The starting design was a nanobody that sat against a mostly helical patch of a transcriptional regulator-like protein from Ignicoccus.

Target: MLLRPHCEVAASEVLPSIRAAVVYYLSKHYNLSNYVIAKKIGTTASTVSNYLKDKRSKWDKVNEILNDPEASKLVKLMAKLIAEDKATPEDLSYLMCKTCRTLMRKWQKATCLPIPSF

Starting nanobody: QVQLQESGGGLVAAGGSLRLSCAASGNGSKFFLMGWYRQAPGKERELVASILLSGYAEYADSVKGRFTISRDNAKNTVYLAMASLKPEDTAVYYCAAETGATLPAALYYDDEPEYWGQGTQVTVSS

With residues numbered sequentially along each chain, Phe32 and Leu33 in the binder's CDR1 loop rested on target Tyr94, while Lys30 paired with target Glu90. CDR2 covered target Glu90 and Asp91 and reached across to Leu77 and Leu81. From CDR3, Glu98 met target Tyr94 and Lys98.

All structures and outcomes here came from computational prediction, and none was measured in an assay. Each mutant was compared with the parent sequence, the best design up to that point.

## Mutant 1: position 110

Binder Asp110, which grazed target Arg105, was mutated to Asn. Computed binding held level, and the parent sequence stayed. Asn110 found no lasting contact, suggesting that the charge had contributed little.

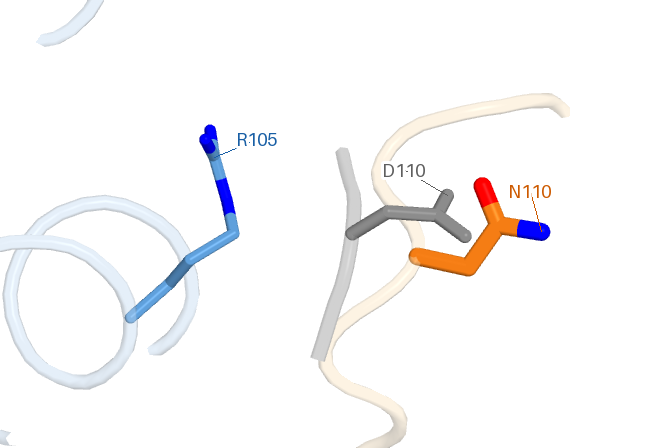
Asp110 to Asn beside target Arg105, with the old side chain in gray, the new one in orange and the target in blue. The close-ups each come from a single predicted structure, whose polar contacts are dashed; only those that persist from model to model count as bonds in the text.

## Mutant 2: positions 106 and 111

Ala106 to Ser came with Asp111 to Glu. The alanine had brushed target Leu113, and the aspartate lay against the similarly charged target Glu70. The modelled interface was about as good as before, so neither was kept. Neither new residue held a contact, and binder Leu52 slipped off target Leu95.

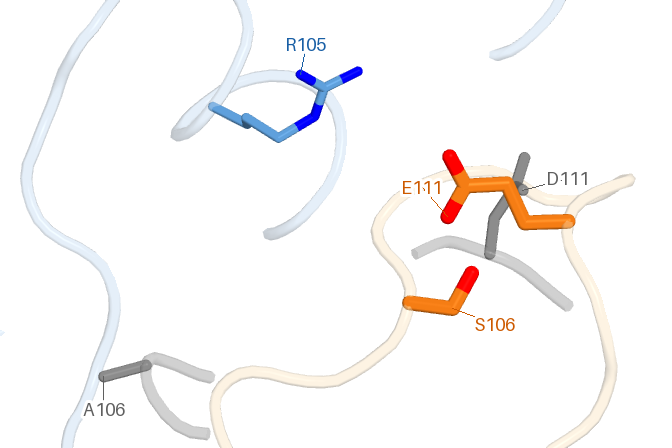
Asp111 to Glu and Ala106 to Ser with target Arg105, the old binder overlaid on the new pose.

## Mutant 3: position 33

Leu33 to Trp enlarged a side chain resting on target Tyr94. The modelled interface improved, and this became the parent sequence. Trp33 had the same partner, so the gain probably came from offering the tyrosine a broader, aromatic surface.

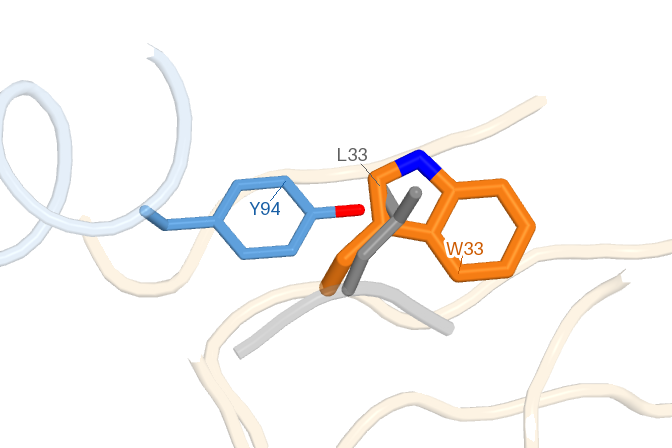
Leu33 to Trp beside target Tyr94.

## Mutant 4: positions 32, 33, 98 and 109

This mutant combined Phe32 to His, Trp33 to Tyr, Glu98 to Tyr and Tyr109 to Ser. The first three had surrounded target Tyr94, with Glu98 also forming salt bridges to target Lys98 and Arg101. Tyr109 had skimmed target Arg101 and Arg105. Computed binding went down sharply, and no reliable pose emerged. Disturbing three partners of Tyr94 at once was a plausible cause.

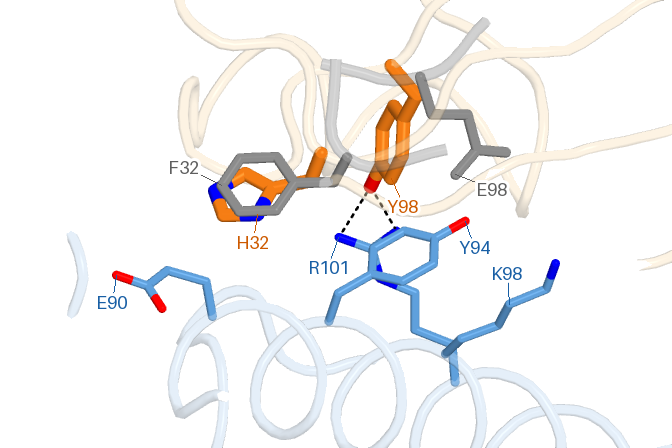
Glu98 to Tyr and Phe32 to His with target Glu90, Tyr94, Lys98 and Arg101.

## Mutant 5: positions 33, 103, 111 and 112

Trp33 to Asn was joined by Leu103 to Val, Asp111 to Gly and Glu112 to Asp. Trp33 had leaned on target Tyr94 and Asp111 had paired with target Arg105, while the others had no stable partners. The modelled interface deteriorated badly. Asn33 still touched Tyr94 and added a hydrogen bond, but Gly111 merely grazed target Lys98. Losing the large ring, the salt bridge or both may have outweighed that new bond.

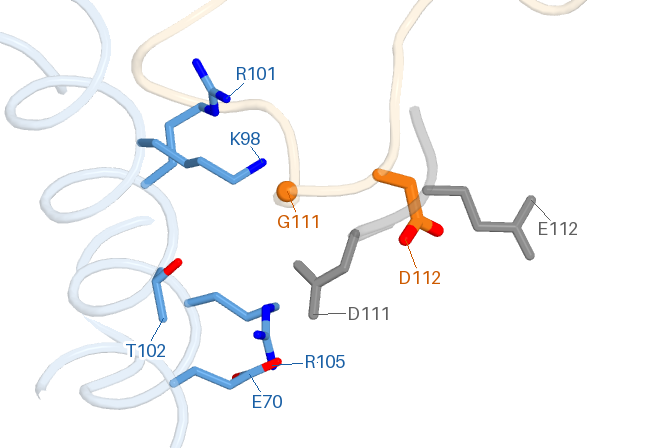
Asp111 to Gly and Glu112 to Asp with target Glu70, Lys98, Arg101 and Arg105.

## Mutant 6: positions 33, 102, 110 and 112

Here Trp33 to Leu accompanied Thr102 to Ser, Asp110 to Gly and Glu112 to Asp. Of these, only Trp33, on target Tyr94, and Asp110, faintly on target Arg105, had made contact. Computed binding went down. Leu33 still met Tyr94, Gly110 made only glancing contacts, and binder Tyr109 settled against Arg105. The result fitted the earlier preference for tryptophan, though the other mutations could have contributed.

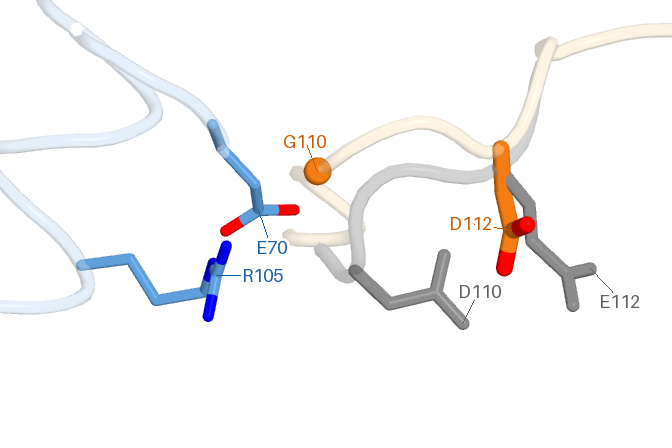
Asp110 to Gly and Glu112 to Asp with target Glu70 and Arg105, the old binder overlaid on the new pose.

## Mutant 7: positions 32 and 33

Phe32 to Ile and Trp33 to Leu changed two neighbours on target Tyr94, the first of which also touched target Glu90. The modelled interface deteriorated severely, leaving the binder without a dependable placement. Two aliphatic side chains may have covered the tyrosine too poorly.

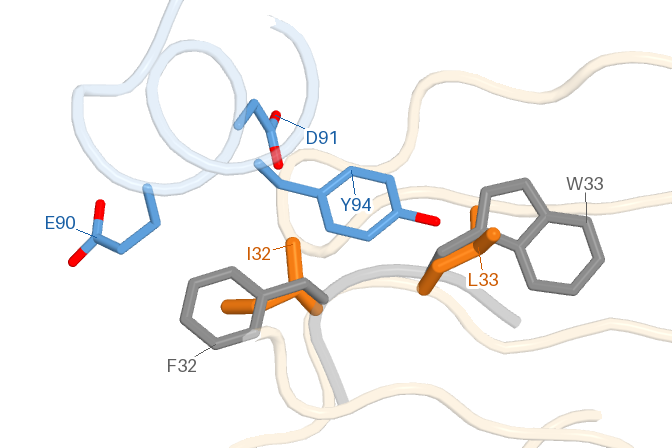
Phe32 to Ile and Trp33 to Leu with target Glu90, Asp91 and Tyr94.

## Mutant 8: positions 32, 56, 101 and 109

The mutations were Phe32 to Leu, Tyr56 to Leu, Ala101 to Gly and Tyr109 to Ser. Phe32 had met target Glu90 and Tyr94, while Tyr56 lay on target Leu77 and Leu81 and hydrogen-bonded to Lys80. Ala101 had touched target Cys97, and Tyr109 had brushed two target arginines. Computed binding went far down. With the pose uncertain and every mutated side chain smaller, lost packing seemed likely but could not be traced to one position.

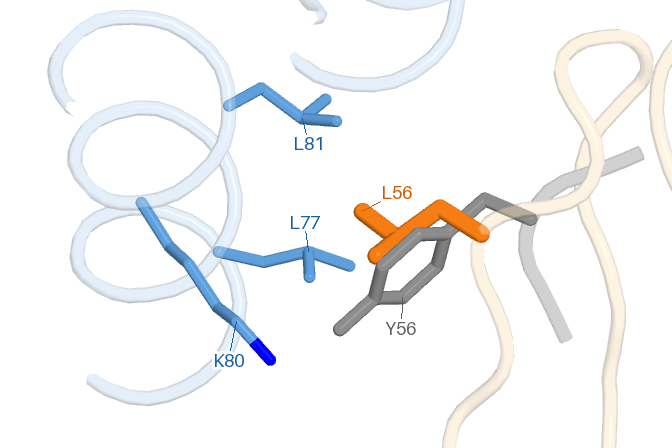
Tyr56 to Leu with target Leu77, Lys80 and Leu81.

## Mutant 9: positions 52 and 53

In CDR2, Leu52 to Val was paired with Leu53 to Pro. Leu52 had nestled among target Asp91, Tyr94 and Leu95, while Leu53 touched target Glu90 and made a backbone hydrogen bond to Asp91. The modelled interface deteriorated greatly, and no convincing pose remained. Proline lacks a backbone NH and restricts loop shape, so it may have broken that bond, while valine may have reached less far.

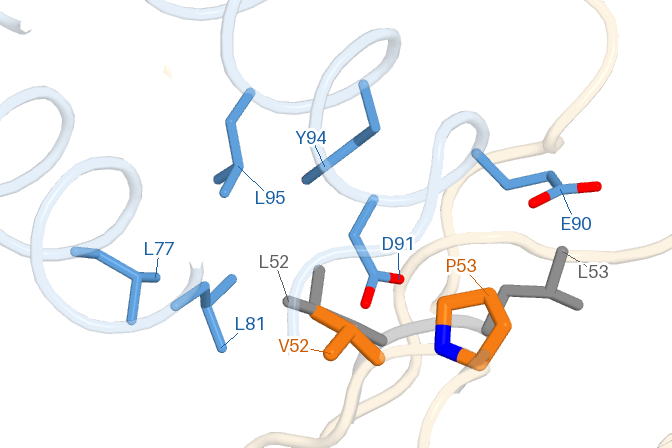
Leu52 to Val and Leu53 to Pro with target Glu90, Asp91, Tyr94 and Leu95.

## Mutant 10: position 110

Asp110 to Gln revisited the light contact with target Arg105. Computed binding hardly moved, leaving the Trp33 mutant as the parent sequence. Gln110 had no regular partner, binder Asp111 settled against Arg105, and Tyr56 lost its hydrogen bond to target Lys80. Again the charge at 110 looked dispensable.

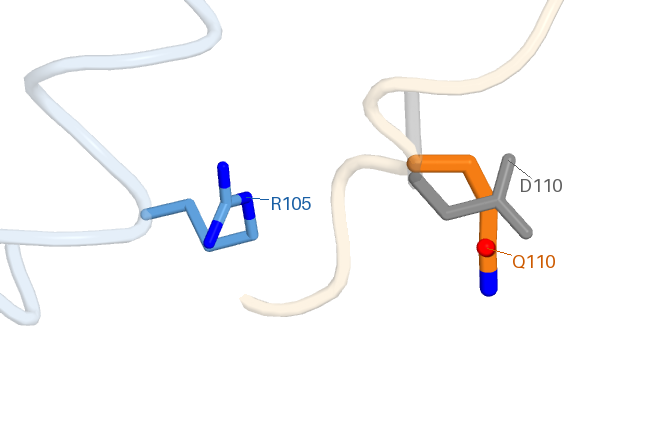
Asp110 to Gln with target Arg105.

## Mutant 11: positions 32 and 111

Phe32 to Ile replaced the ring on target Glu90 and Tyr94, and Asp111 to Gly removed an acid near target Glu70 and Arg105. The modelled interface came out about even, and neither was adopted. In a shifted pose, Ile32 kept both partners, while Gly111 gave up the salt bridge to Arg105. Isoleucine appeared tolerable with Trp33 beside it, although the glycine could have masked a cost.

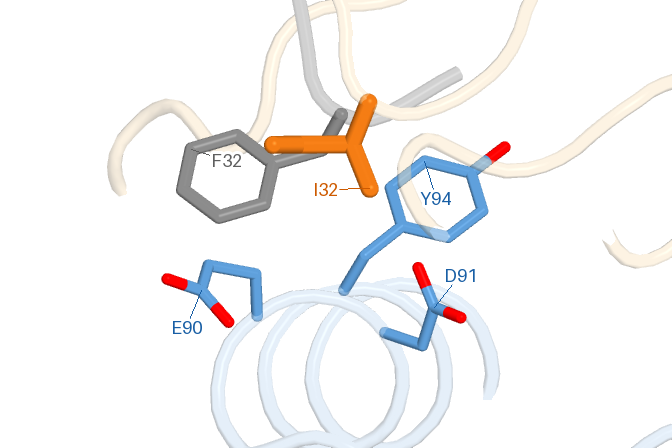
Phe32 to Ile with target Glu90, Asp91 and Tyr94.

## Mutant 12: positions 52, 53, 98 and 107

Leu52 to Ala and Leu53 to Pro came with Glu98 to Ile and Leu107 to Arg. The first two had sat around target Asp91, Glu98 had engaged target Tyr94, Lys98 and Arg101, and Leu107 had no consistent contact. Computed binding went down steeply, and the binder could not be placed with confidence. Disruption of CDR2, of the Glu98 salt bridges or of both could explain it.

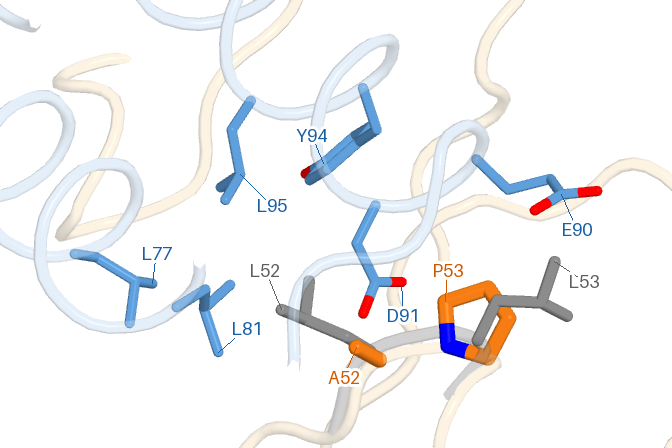
Leu52 to Ala and Leu53 to Pro, overlaid on the parent's pose, with target Glu90, Asp91, Tyr94 and Leu95.

## Mutant 13: positions 58 and 103

Glu58 to Gln altered a residue lying on target Leu77, and Leu103 to Arg altered one with no lasting contact. Computed binding went up, and both entered the parent sequence. The pose moved, with Gln58 still on Leu77 and Arg103 near the similarly charged target Arg101. A neutral amide may suit a leucine neighbour better than an acid does, but the contacts did not clearly explain the gain or separate the mutations.

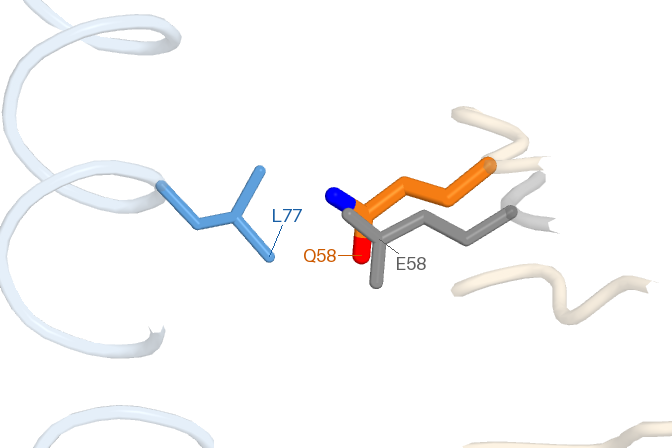
Glu58 to Gln beside target Leu77.

## Mutant 14: position 98

Glu98 to Met exchanged the acid that hydrogen-bonded to target Tyr94 and paired with target Lys98 and Arg101. The modelled interface deteriorated drastically, with no trustworthy pose. Methionine has similar reach but no charge, so this single mutation pointed to the carboxylate as an anchor.

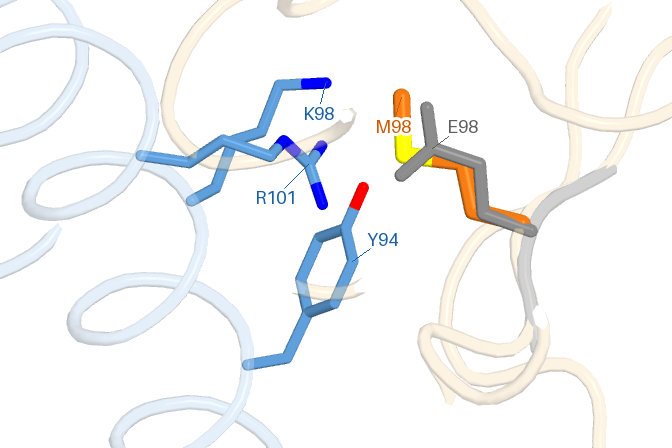
Glu98 to Met, overlaid on the parent's pose, with target Tyr94, Lys98 and Arg101.

## Mutant 15: positions 56 and 104

Tyr56 to Glu was combined with Pro104 to Phe. The tyrosine had spanned target Leu77, Leu81 and Lys86 and hydrogen-bonded to Lys80, while the proline touched target Pro114. Computed binding went down. In the altered pose, Phe104 added target Pro116, but Glu56 retained only Leu81. Despite the nearby lysines, that patch probably preferred a ring to a charge, though Phe104 may have shared the blame.

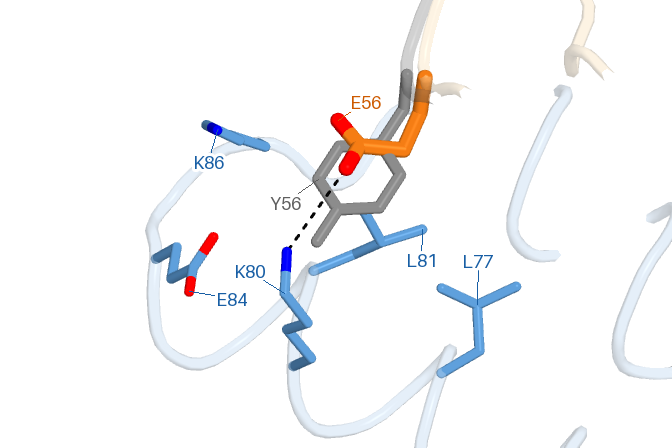
Tyr56 to Glu with target Leu77, Lys80, Leu81, Glu84 and Lys86.

## Mutant 16: positions 100, 110, 112 and 113

CDR3 received Gly100 to Met, Asp110 to Gly, Glu112 to Leu and Pro113 to Gln. Gly100 had just grazed target Tyr94, and the rest had no stable contacts. The modelled interface improved, and all four were carried forward.

As the pose shifted, Met100 lay across target Ser93, Tyr94 and Cys97. Leu112 fitted against target Tyr94, Cys97, Lys98 and Arg101, making a backbone hydrogen bond to the arginine. Gly110 touched only lightly, Gln113 stayed free, and the like-charge encounters of binder Arg103 and Asp111 disappeared. Extra hydrophobic packing was a likely reason, although no mutation was tested alone.

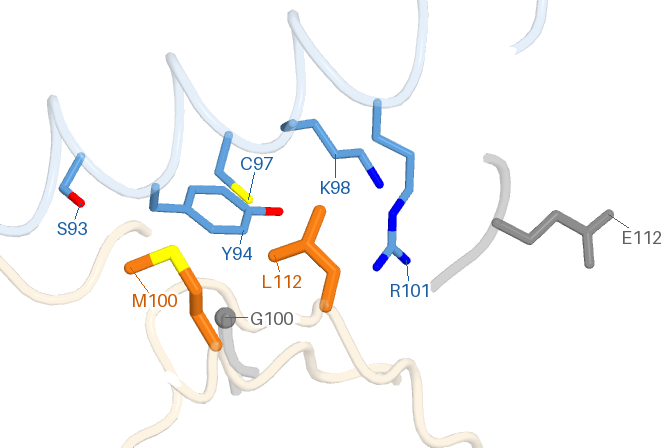
Glu112 to Leu and Gly100 to Met with target Ser93, Tyr94, Cys97, Lys98 and Arg101, the old binder overlaid on the new pose.

## Mutant 17: position 109

Tyr109 to Leu changed a residue that by now had no regular partner. Computed binding stayed much the same, and the parent sequence was retained. Leu109 reached target Cys112 and binder Tyr108 met target His6, but these outlying contacts apparently added little.

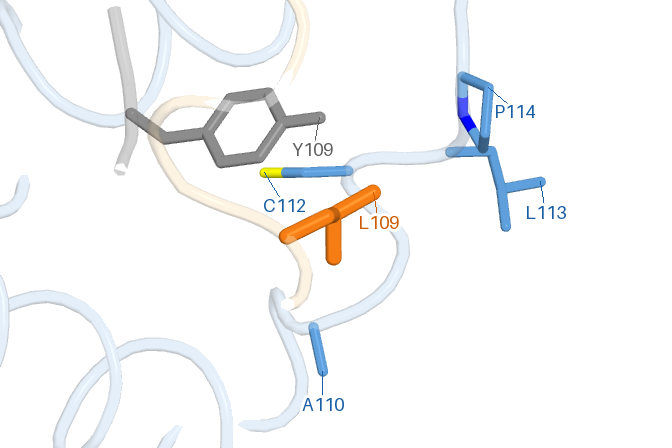
Tyr109 to Leu with target Ala110, Cys112, Leu113 and Pro114, the old binder overlaid on the new pose.

## Mutant 18: positions 32 and 54

Phe32 to Ile was paired with Ser54 to Ala. Phe32 had rested on target Glu90 and Tyr94, and Ser54 had hydrogen-bonded to target Asp91 through both backbone and side chain. The modelled interface deteriorated. Ile32 kept its partners, but Ala54 retained only the backbone bond. Binder Leu52 also lost target Leu95, and Tyr56 lost target Lys86. Since Ile32 had been tolerated once, the missing hydroxyl was the likelier cause, though it was not isolated.

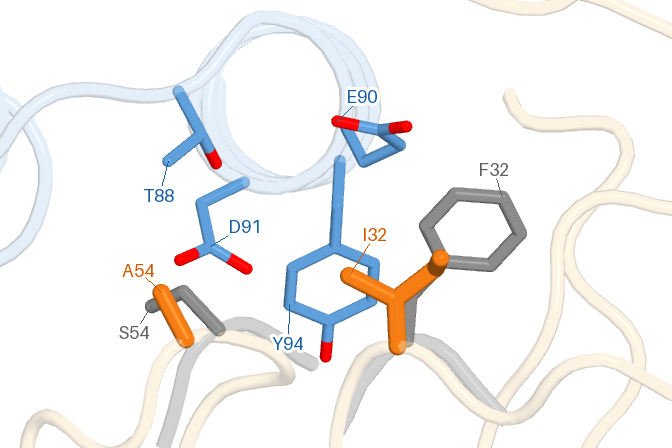
Phe32 to Ile and Ser54 to Ala with target Thr88, Glu90, Asp91 and Tyr94.

## The resulting design

Mutant 16 was the best overall, with a confidently modelled interface and computed binding far above the start. It carried Leu33 to Trp, Glu58 to Gln, Gly100 to Met, Leu103 to Arg, Asp110 to Gly, Glu112 to Leu and Pro113 to Gln.

Final nanobody: QVQLQESGGGLVAAGGSLRLSCAASGNGSKFFWMGWYRQAPGKERELVASILLSGYAQYADSVKGRFTISRDNAKNTVYLAMASLKPEDTAVYYCAAETMATRPAALYYGDLQEYWGQGTQVTVSS

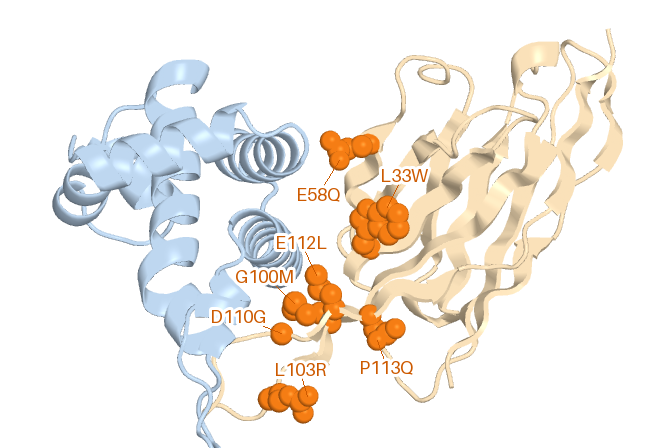
The final complex, with the target in pale blue, the binder in pale orange and side chains that differ from the start as orange spheres.

The predictions favored a binder that surrounded target Tyr94, with Phe32 and Trp33 supplying rings and Glu98 supplying an acid that also paired with target Lys98. Hydrophobic Met100 and Leu112, gained as part of a group, extended that cover toward target Cys97. In CDR2, they favored leucines at 52 and 53 and a hydroxyl at 54 around target Asp91, with Tyr56 over target Leu77 and Leu81 and perhaps a neutral residue at 58.

Swaps at binder positions 106 and 109 to 111 made little difference while Trp33, Glu98 and CDR2 were intact. The predictions argued most directly against removing the acid at 98 or returning to leucine at 33. On the evidence of combined mutations, they also disfavored proline at 53, smaller side chains at 52 or 54, and losing the ring at 56.